Q: The target is an archaeal DUF4258 domain-containing protein, with this sequence: MNIRLSQETPKGKYLEVDCENQLVQIIFTWHSLDAIEDYEMTLENILNYLLYPEEVVKGHANRYIAHRRLNHHLARVVYEYDGRNVIVITFYISYVNRYFREGKYEDKILS
The starting binder is a nanobody, numbered straight along its chain: DVQLVESGGGLVQPGGSLRLSCAASESLSTIFGMAWYRQGPGEQRELVAVIIGRRVTAYADSVKGRFTISRDNAKNMVYLLMSNLRPEDTAVYYCNRLNAEPWGQGTQVTVSS

Structure prediction before any mutation:
Amino acid sequence: MNIRLSQETPKGKYLEVDCENQLVQIIFTWHSLDAIEDYEMTLENILNYLLYPEEVVKGHANRYIAHRRLNHHLARVVYEYDGRNVIVITFYISYVNRYFREGKYEDKILS
Amino acid sequence: DVQLVESGGGLVQPGGSLRLSCAASESLSTIFGMAWYRQGPGEQRELVAVIIGRRVTAYADSVKGRFTISRDNAKNMVYLLMSNLRPEDTAVYYCNRLNAEPWGQGTQVTVSS
């Protein structure tokens, strides 16, 4: 995973990330950047969770949540995807058992 | 805009298999999410399968276990492998970037004995 471009924009930080022969266009909103800083994490940490999730579940509208286990906690990267840009809306950490129940998620992509 | 051309549809017997192809005019390596949709006679278009990033996939309950979406970025191709086909799978199948417009012409799949 390699960040090829990083620019500040009115919406937040725009990145172009090269990941295993895939070039991903990502916008981190200012709110998401604040959330990452509040959790004392790096952009590279969140990019790893976003690009290498254990699963992706659907939120409201065209929002998605990338899940990654961190011991007994779950990293949740909330993003929107419009067919072109991945827009990271926020990030937070929760307990695993809140979102895992018998290996099933409540918010499936196709439900 | 990326142009996407669906192919591989046709007439097939129940229980048969078919592989749909989606050829992209630009490199798929710049497209994070790809999906297959279908629209049956008199029905609304429904999401059938999605692939996000390299390998995260999800399927509609009606096709889970029978259909497999995949992508080959080197060939600029997205595939839908359909097996154990049923008459209910009869539809025009569309390939697109997830949540994107516009739609291509699609490819007709007809499952009939």
């Amino acid at each position: 995973m390699n960040i090829r471009l990083s620019q500040e924009t009115p919406k937040g930080k725009y990145l172009e990330v090269d990941c295993e022969n895939q070039l991903v266009q990502i916008i981190f909103t200012w709110h998401s950047l604040d959330a990452i800083e509040d959790y004392e994490m790096t952009l590279e940490n969140i990019l790893n969770y976003l690009l290498y999730p254990e699963e992706v579940v659907k939120g409201h509208a065209n929002r998605y949540i990338a899940h990654r286990r961190l011991n007994h906690h779950l990293a949740r990267v909330v993003y929107e995807y419009d067919g072109r840009n991945v827009i990271v809306i926020t990030f937070y950490i929760s307990y695993v058992n809140r979102y895992f129940r018998e290996g099933k998620y409540e918010d499936k992509i196709l439900s | 805009d990326v142009q996407l051309v669906e192919s591989g549809g046709g007439l097939v017997q129940p229980g048969g298999s078919l592989r749909l192809s989606c050829a992209a005019s630009e490199s798929l390596s710049t497209i994070f999410g790809m999906a297959w949709y279908r629209q049956g006679p008199g029905e609304q278009r429904e999401l059938v399968a999605v692939i996000i990033g390299r390998r995260v996939t999800a399927y509609a309950d009606s096709v889970k276990g029978r259909f497999t979406i995949s992508r080959d970025n080197a060939k600029n191709m997205v595939y839908l492998l359909m097996s154990n086909l049923r008459p209910e799978d009869t539809a025009v199948y569309y390939c697109n970037r997830l949540n994107a417009e516009p739609w291509g012409q699609g490819t007709q799949v007809t499952v009939s004995s």
Every verdict on binding here comes from a computed judgement of the interface, and the structures are modelled too; nothing is measured. The first round makes two replacements in the binder at once, Ser29Asn in CDR1 and Leu98Asp in CDR3. Rate the pair as positive, negative, or null for affinity.

A: Negative, most likely, and by a wide margin, so the starting design remains the running best. In it, Ser29 shares a backbone-to-backbone hydrogen bond with the target's Leu23, while Leu98 rests against the target's Tyr64 and Tyr81. With both replacements, the model no longer places the binder reliably, so no new contacts can be read. A charged aspartate is probably a poor substitute for a greasy leucine between two aromatic rings, but the round can't separate its effect from that of Asn29.

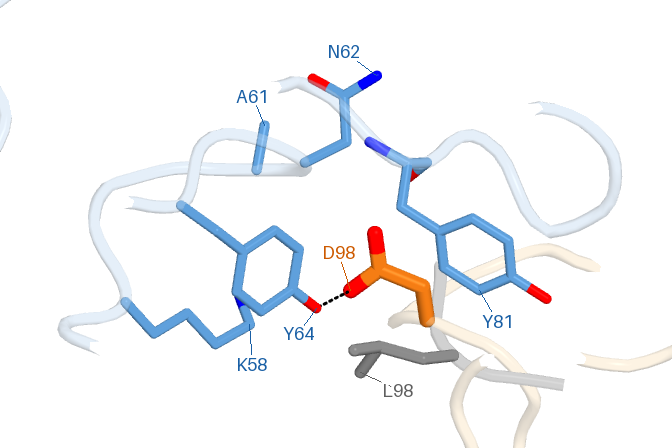
Close-up of Leu98Asp near the target's Tyr64 and Tyr81, with the old side chain in gray, the new one in orange and the target's residues in blue. Only one of the repeated predictions is pictured each time, with dashes for its possible hydrogen bonds; the text goes by what most predictions agree on, which may be fewer bonds.

Q: Next comes a single replacement in CDR3, Asn99Trp. After it, how well does this binder bind?

A: Probably much less well than before, so Asn99 stays. That asparagine touches the target's Asn62, and its side chain hydrogen-bonds to Tyr64 and to the backbone of Tyr81. The prediction offers no dependable position for Trp99. The likely trouble is that tryptophan is far bulkier and mostly nonpolar, a poor stand-in for a small side chain making two polar contacts.

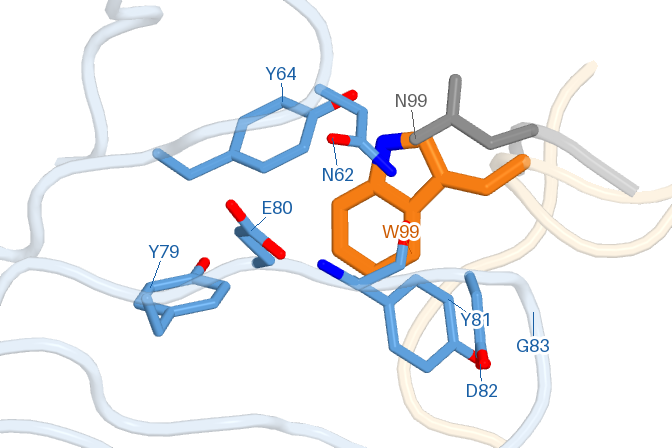
Close-up of Asn99Trp, laid onto the earlier design's pose, near the target's Asn62, Tyr64 and Tyr81.

Q: Back in CDR1, this round tries Ser29Val alone. Estimate whether it improves, impairs, or maintains binding.

A: It likely impairs binding, a clear step down though not among the steepest, and Ser29 is kept. The serine's contact is the backbone pairing with the target's Leu23, and with valine the modelled pose becomes too uncertain to show whether that survives. Valine still has a backbone that could pair, so the contacts don't explain the drop. Its bulkier, nonpolar side chain may simply suit this spot less well.

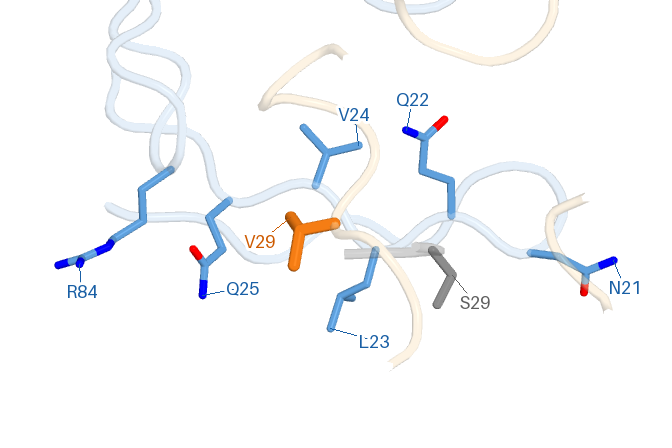
Close-up of Ser29Val, laid onto the earlier design's pose, near the target's Gln22, Leu23 and Val24.

Q: Now a residue at the end of CDR2: Tyr59Arg. Rate it as positive, negative, or null for affinity.

A: Negative, most likely, and strongly so; the running best is still the starting design. Tyr59 makes only marginal contact with the target's Leu110, and the arginine version has no trustworthy pose. Putting a positive charge beside a nonpolar leucine is plausibly unfavorable, yet so slight a contact doesn't account for so large a predicted loss.

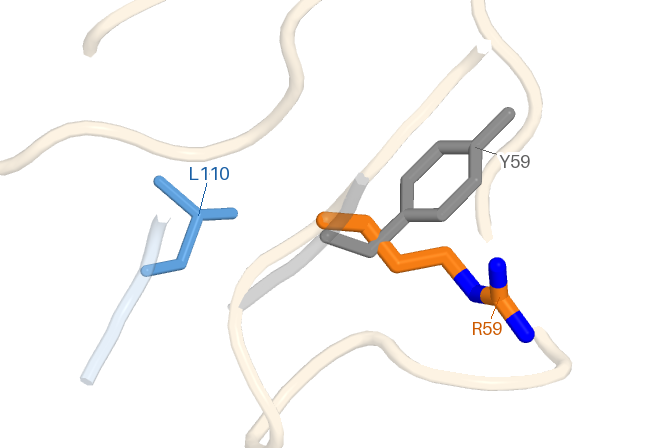
Close-up of Tyr59Arg, laid onto the earlier design's pose, near the target's Leu110.

Q: This round pairs two CDR1 replacements, Ile31Phe and Gly33Ala. After both, how well does this binder bind?

A: Probably better than before, so both are carried forward into a new running best. Residue 31 holds its backbone hydrogen bond to the target's Gln22 as phenylalanine, just as it did as isoleucine. At 33, glycine's backbone hydrogen bond to the target's Tyr81 gives way to alanine packing against that same tyrosine. Elsewhere in CDR1, the binder's Glu26 gains a salt bridge with the target's Arg84. That pairing of opposite charges may contribute, but the two replacements arrive together and neither can claim the gain.

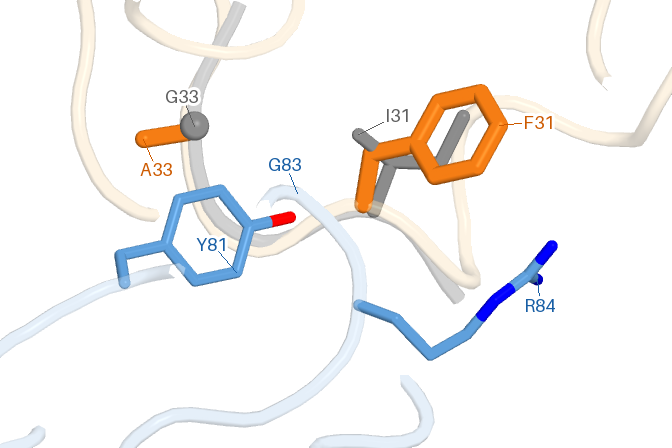
Close-up of Ile31Phe and Gly33Ala near the target's Tyr81, Gly83 and Arg84.

Q: On that new background, the next round joins Ala58Phe in CDR2 with Leu98Met in CDR3. Estimate whether the pair improves, impairs, or maintains binding.

A: It likely impairs binding severely, and neither replacement is kept. Ala58 sits against the target's Ile109, and Leu98 against Tyr64 and Tyr81. The model can't settle on a pose for the double variant. Both newcomers are nonpolar, so lost greasiness is an unlikely cause; the much greater size of phenylalanine may be one, though the round doesn't isolate it from methionine.

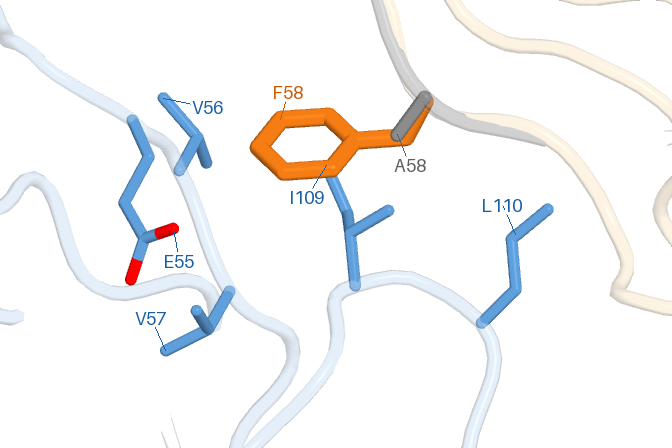
Close-up of Ala58Phe, laid onto the earlier design's pose, near the target's Val56, Ile109 and Leu110.

Q: Leu98 is then tested alone, with its closest relative in size: Leu98Ile. Rate it as positive, negative, or null for affinity.

A: Negative, most likely, again by a wide margin, so leucine stays. Here the model does show contacts. Leucine's packing on the target's Tyr64 and Tyr81 dwindles to light touches on those two plus Asp82 and Gly83. New packing appears elsewhere, from the binder's Thr30 to Leu23 and from Ala58 to Asp107, without rescuing the prediction. Isoleucine is equally greasy but branches differently, so shape appears to matter here as well as polarity.

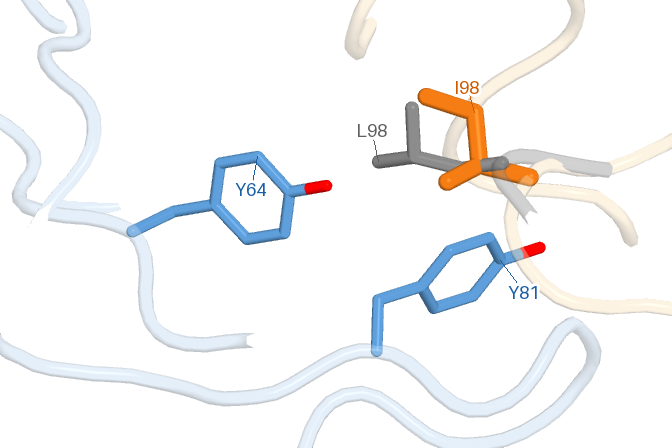
Close-up of Leu98Ile near the target's Tyr64 and Tyr81.

Q: Two loops change together in the next round: Ser29Phe in CDR1 and Arg54Ser in CDR2. After these, how well does this binder bind?

A: Probably far less well than before, and both original residues remain. In the running best, Ser29 keeps its backbone pairing with the target's Leu23, and Arg54 lies against Glu20. No reliable contacts emerge for the replacements. A large aromatic ring may be hard to fit where a small serine sat, but the serine at 54 changes too, so the blame can't be assigned.

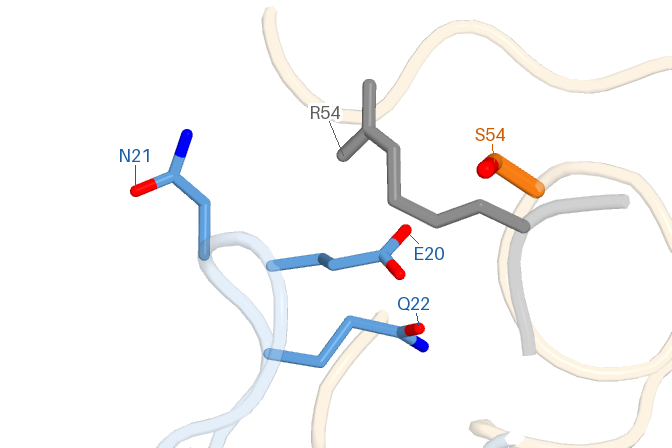
Close-up of Arg54Ser, laid onto the earlier design's pose, near the target's Glu20, Asn21 and Gln22.

Q: Next, neighbors in CDR1 change side by side: Phe31Val and Phe32Trp. Estimate whether they improve, impair, or maintain binding.

A: They likely impair it badly, so both phenylalanines stay. Phe31 supplies the backbone hydrogen bond to the target's Gln22. Phe32 reaches a nonpolar patch of Val24, Tyr79, Tyr81 and Val86, and its backbone also bonds to Tyr81. The variant's pose is unresolved. Tryptophan is aromatic too, but larger, and may overfill a space that suits phenylalanine; the valine next door could equally be at fault.

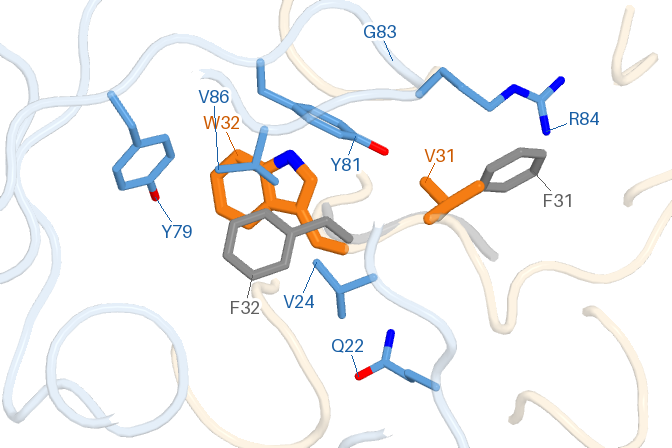
Close-up of Phe31Val and Phe32Trp, laid onto the earlier design's pose, near the target's Gln22, Val24, Tyr79, Tyr81 and Val86.

Q: Another CDR1 pair follows, Leu28Pro with Ala33Ser. Rate it as positive, negative, or null for affinity.

A: Negative, most likely, and heavily so; the running best is unchanged. Leu28 has no lasting contact with the target, whereas Ala33 packs on Tyr81. Neither replacement gets a dependable position. Proline restricts the backbone, which could disturb a loop that relies on backbone hydrogen bonds, but the added polarity of Ser33 can't be ruled out as a cause.

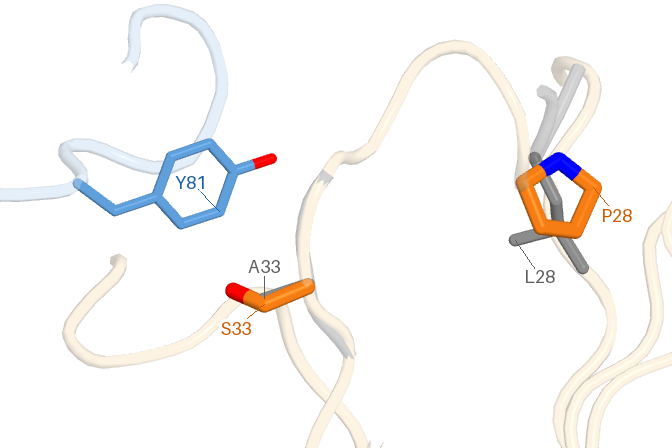
Close-up of Ala33Ser and Leu28Pro, laid onto the earlier design's pose, near the target's Tyr81.

Q: CDR2 position 58 returns on its own, this time as Ala58Trp. After it, how well does this binder bind?

A: Probably much less well than before, so alanine is retained. The tryptophan still packs on the target's Ile109, as alanine did, but the whole binder shifts in the model and the framework residue Leu47 loses its packing on Leu110. The simplest inference is that the side chain is too large for the space, costing contacts nearby while keeping its own.

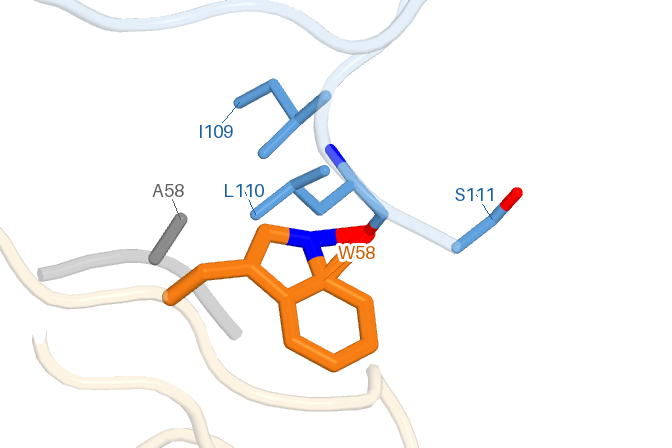
Close-up of Ala58Trp near the target's Ile109, Leu110 and Ser111.

Q: Position 54 in CDR2 also returns alone, as Arg54Ala. Estimate whether it improves, impairs, or maintains binding.

A: It likely improves binding, and Ala54 joins Phe31 and Ala33 in the running best. Arginine packed on the target's Glu20; alanine still does, and its backbone gains a hydrogen bond to Gln22. Removing a positive charge beside an acidic residue wouldn't normally look like a gain. Perhaps the smaller side chain lets the loop sit more favorably.

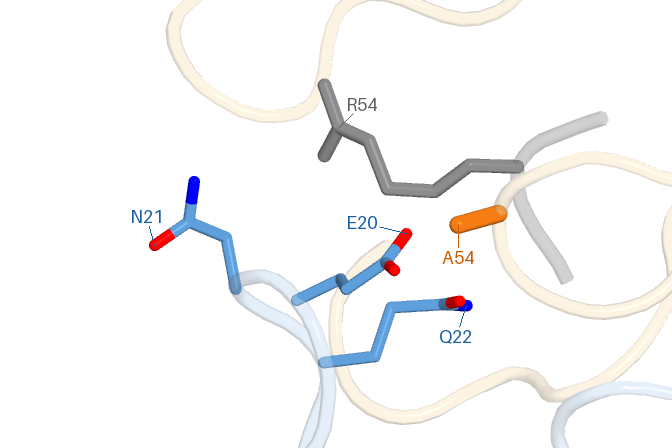
Close-up of Arg54Ala near the target's Glu20, Asn21 and Gln22.

Q: The next round combines Phe31Ala in CDR1 with Gly53His in CDR2. Rate the pair as positive, negative, or null for affinity.

A: Negative, most likely, by a clear but not extreme amount; neither is adopted. Ala31 keeps the backbone bond to the target's Gln22. Gly53 hardly met Gln22, whereas His53 hydrogen-bonds to it and packs on Cys19, Gln22 and Leu51. Thr30 and Asn99 gain contacts as well. Against that, Glu26 loses its salt bridge with Arg84, Ala54 its packing on Glu20, and Ala58 its packing on Leu110. Those losses may outweigh the gains, but the two replacements can't be told apart.

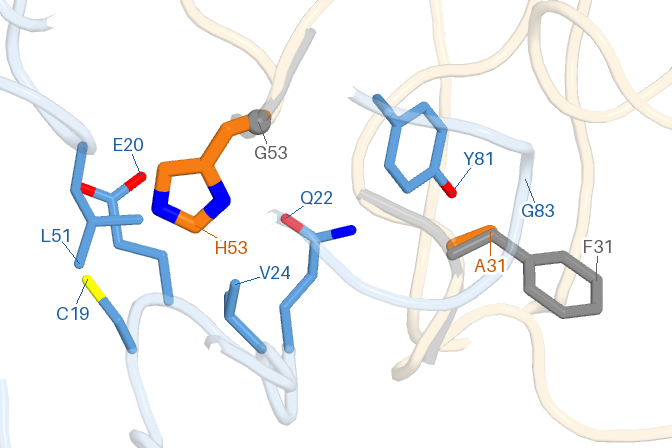
Close-up of Phe31Ala and Gly53His near the target's Cys19, Glu20, Gln22 and Leu51.

Q: Position 31 now changes by itself, to the largest aromatic: Phe31Trp. After it, how well does this binder bind?

A: Probably far less well than before, so Phe31 stays. The backbone bond to the target's Gln22 persists, yet the binder shifts. Phe32 newly packs on Leu51, while Glu26 loses Arg84, Val56 loses the target's own Val56, and Ala58 loses Leu110. Tryptophan's extra bulk is the likely cause, since the direct bond at 31 is intact.

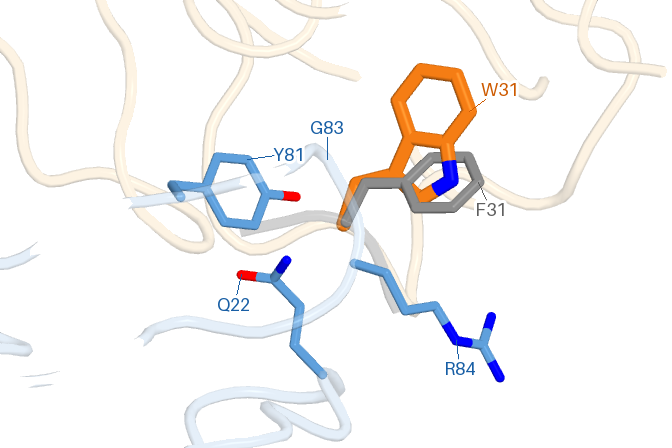
Close-up of Phe31Trp near the target's Gln22, Tyr81, Gly83 and Arg84.

Q: Then a subtle CDR1 replacement, similar in size but without the charge: Glu26Gln. Estimate whether it improves, impairs, or maintains binding.

A: It likely impairs binding, plainly rather than drastically, and glutamate is kept. Glu26 forms the salt bridge with the target's Arg84; Gln26 has no steady contact at all. Being neutral, glutamine can't form that ionic pair, which fits the predicted loss.

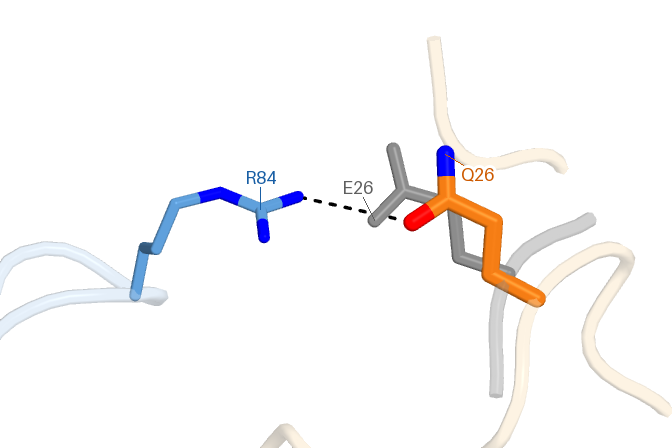
Close-up of Glu26Gln near the target's Arg84.

Q: The following round puts a long, positively charged side chain into CDR2, Gly53Arg. Rate it as positive, negative, or null for affinity.

A: Negative, most likely, and by a wide margin; glycine stays. Arg53 actually gains plenty locally: a salt bridge with the target's Glu20, hydrogen bonds to Gln22 and the backbone of Leu51, and packing on Leu51. But the pose shifts, and Phe32 loses Val24, Ala54 loses Glu20 and Ala58 loses Leu110. Its size probably forces a rearrangement that costs more than the new contacts return.

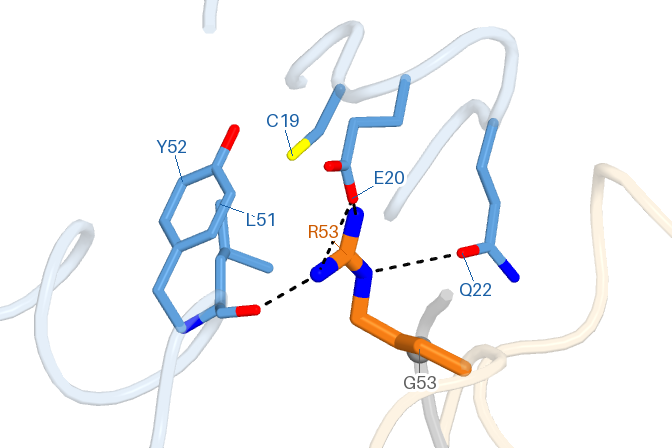
Close-up of Gly53Arg near the target's Glu20, Gln22, Leu51 and Tyr52.

Q: Which design stands at the end?

A: The overall best carries Ile31Phe, Gly33Ala and Arg54Ala, and is predicted to bind far better than the start. Its sequence is: DVQLVESGGGLVQPGGSLRLSCAASESLSTFFAMAWYRQGPGEQRELVAVIIGARVTAYADSVKGRFTISRDNAKNMVYLLMSNLRPEDTAVYYCNRLNAEPWGQGTQVTVSS

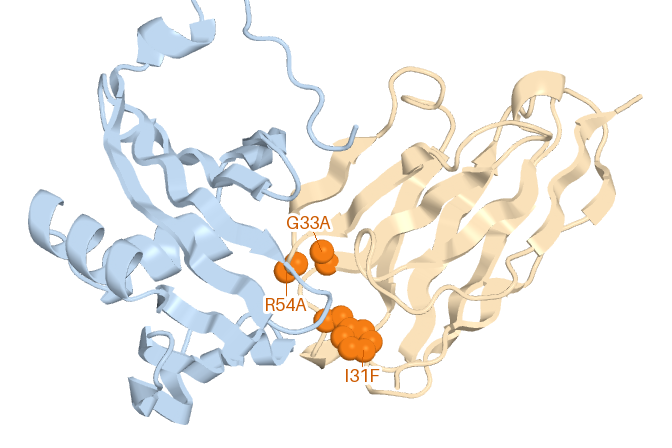
The whole final complex, with the target in pale blue, the binder in pale orange, and the side chains that differ from the start as orange spheres.

Q: So what does this target want from a binder?

A: The predictions favor a close fit over a nonpolar surface, held by backbone hydrogen bonds and a few well-placed charges. In CDR1, Phe32 covers the target's Val24, Tyr79, Tyr81 and Val86, and Ser29 and Phe31 pair through their backbones with Leu23 and Gln22. Position 29 favors its small serine: valine alone is predicted to hurt. Position 31 favors phenylalanine over tryptophan, although phenylalanine's own gain came together with Ala33. Glu26 should keep its negative charge to meet Arg84.

In CDR2, small residues do best. Ala58 fits against Ile109 and Leu110, where tryptophan is predicted to be costly; Gly53 is better left alone than made into arginine; and Ala54 beats arginine, while neighboring Arg55 supplies a salt bridge to Glu20. Tyr59 shouldn't become arginine, though the contacts don't say why.

In CDR3, Leu98 is the side chain to protect, since even isoleucine is predicted to weaken its hold on Tyr64 and Tyr81. Tryptophan at 99 is also best avoided. The verdicts on Asp98, Met98, Trp32, Pro28 and Ser33 come from paired replacements, so they are cautions rather than rules. The broader lesson is that a new contact helps only if the rest of the interface stays in place.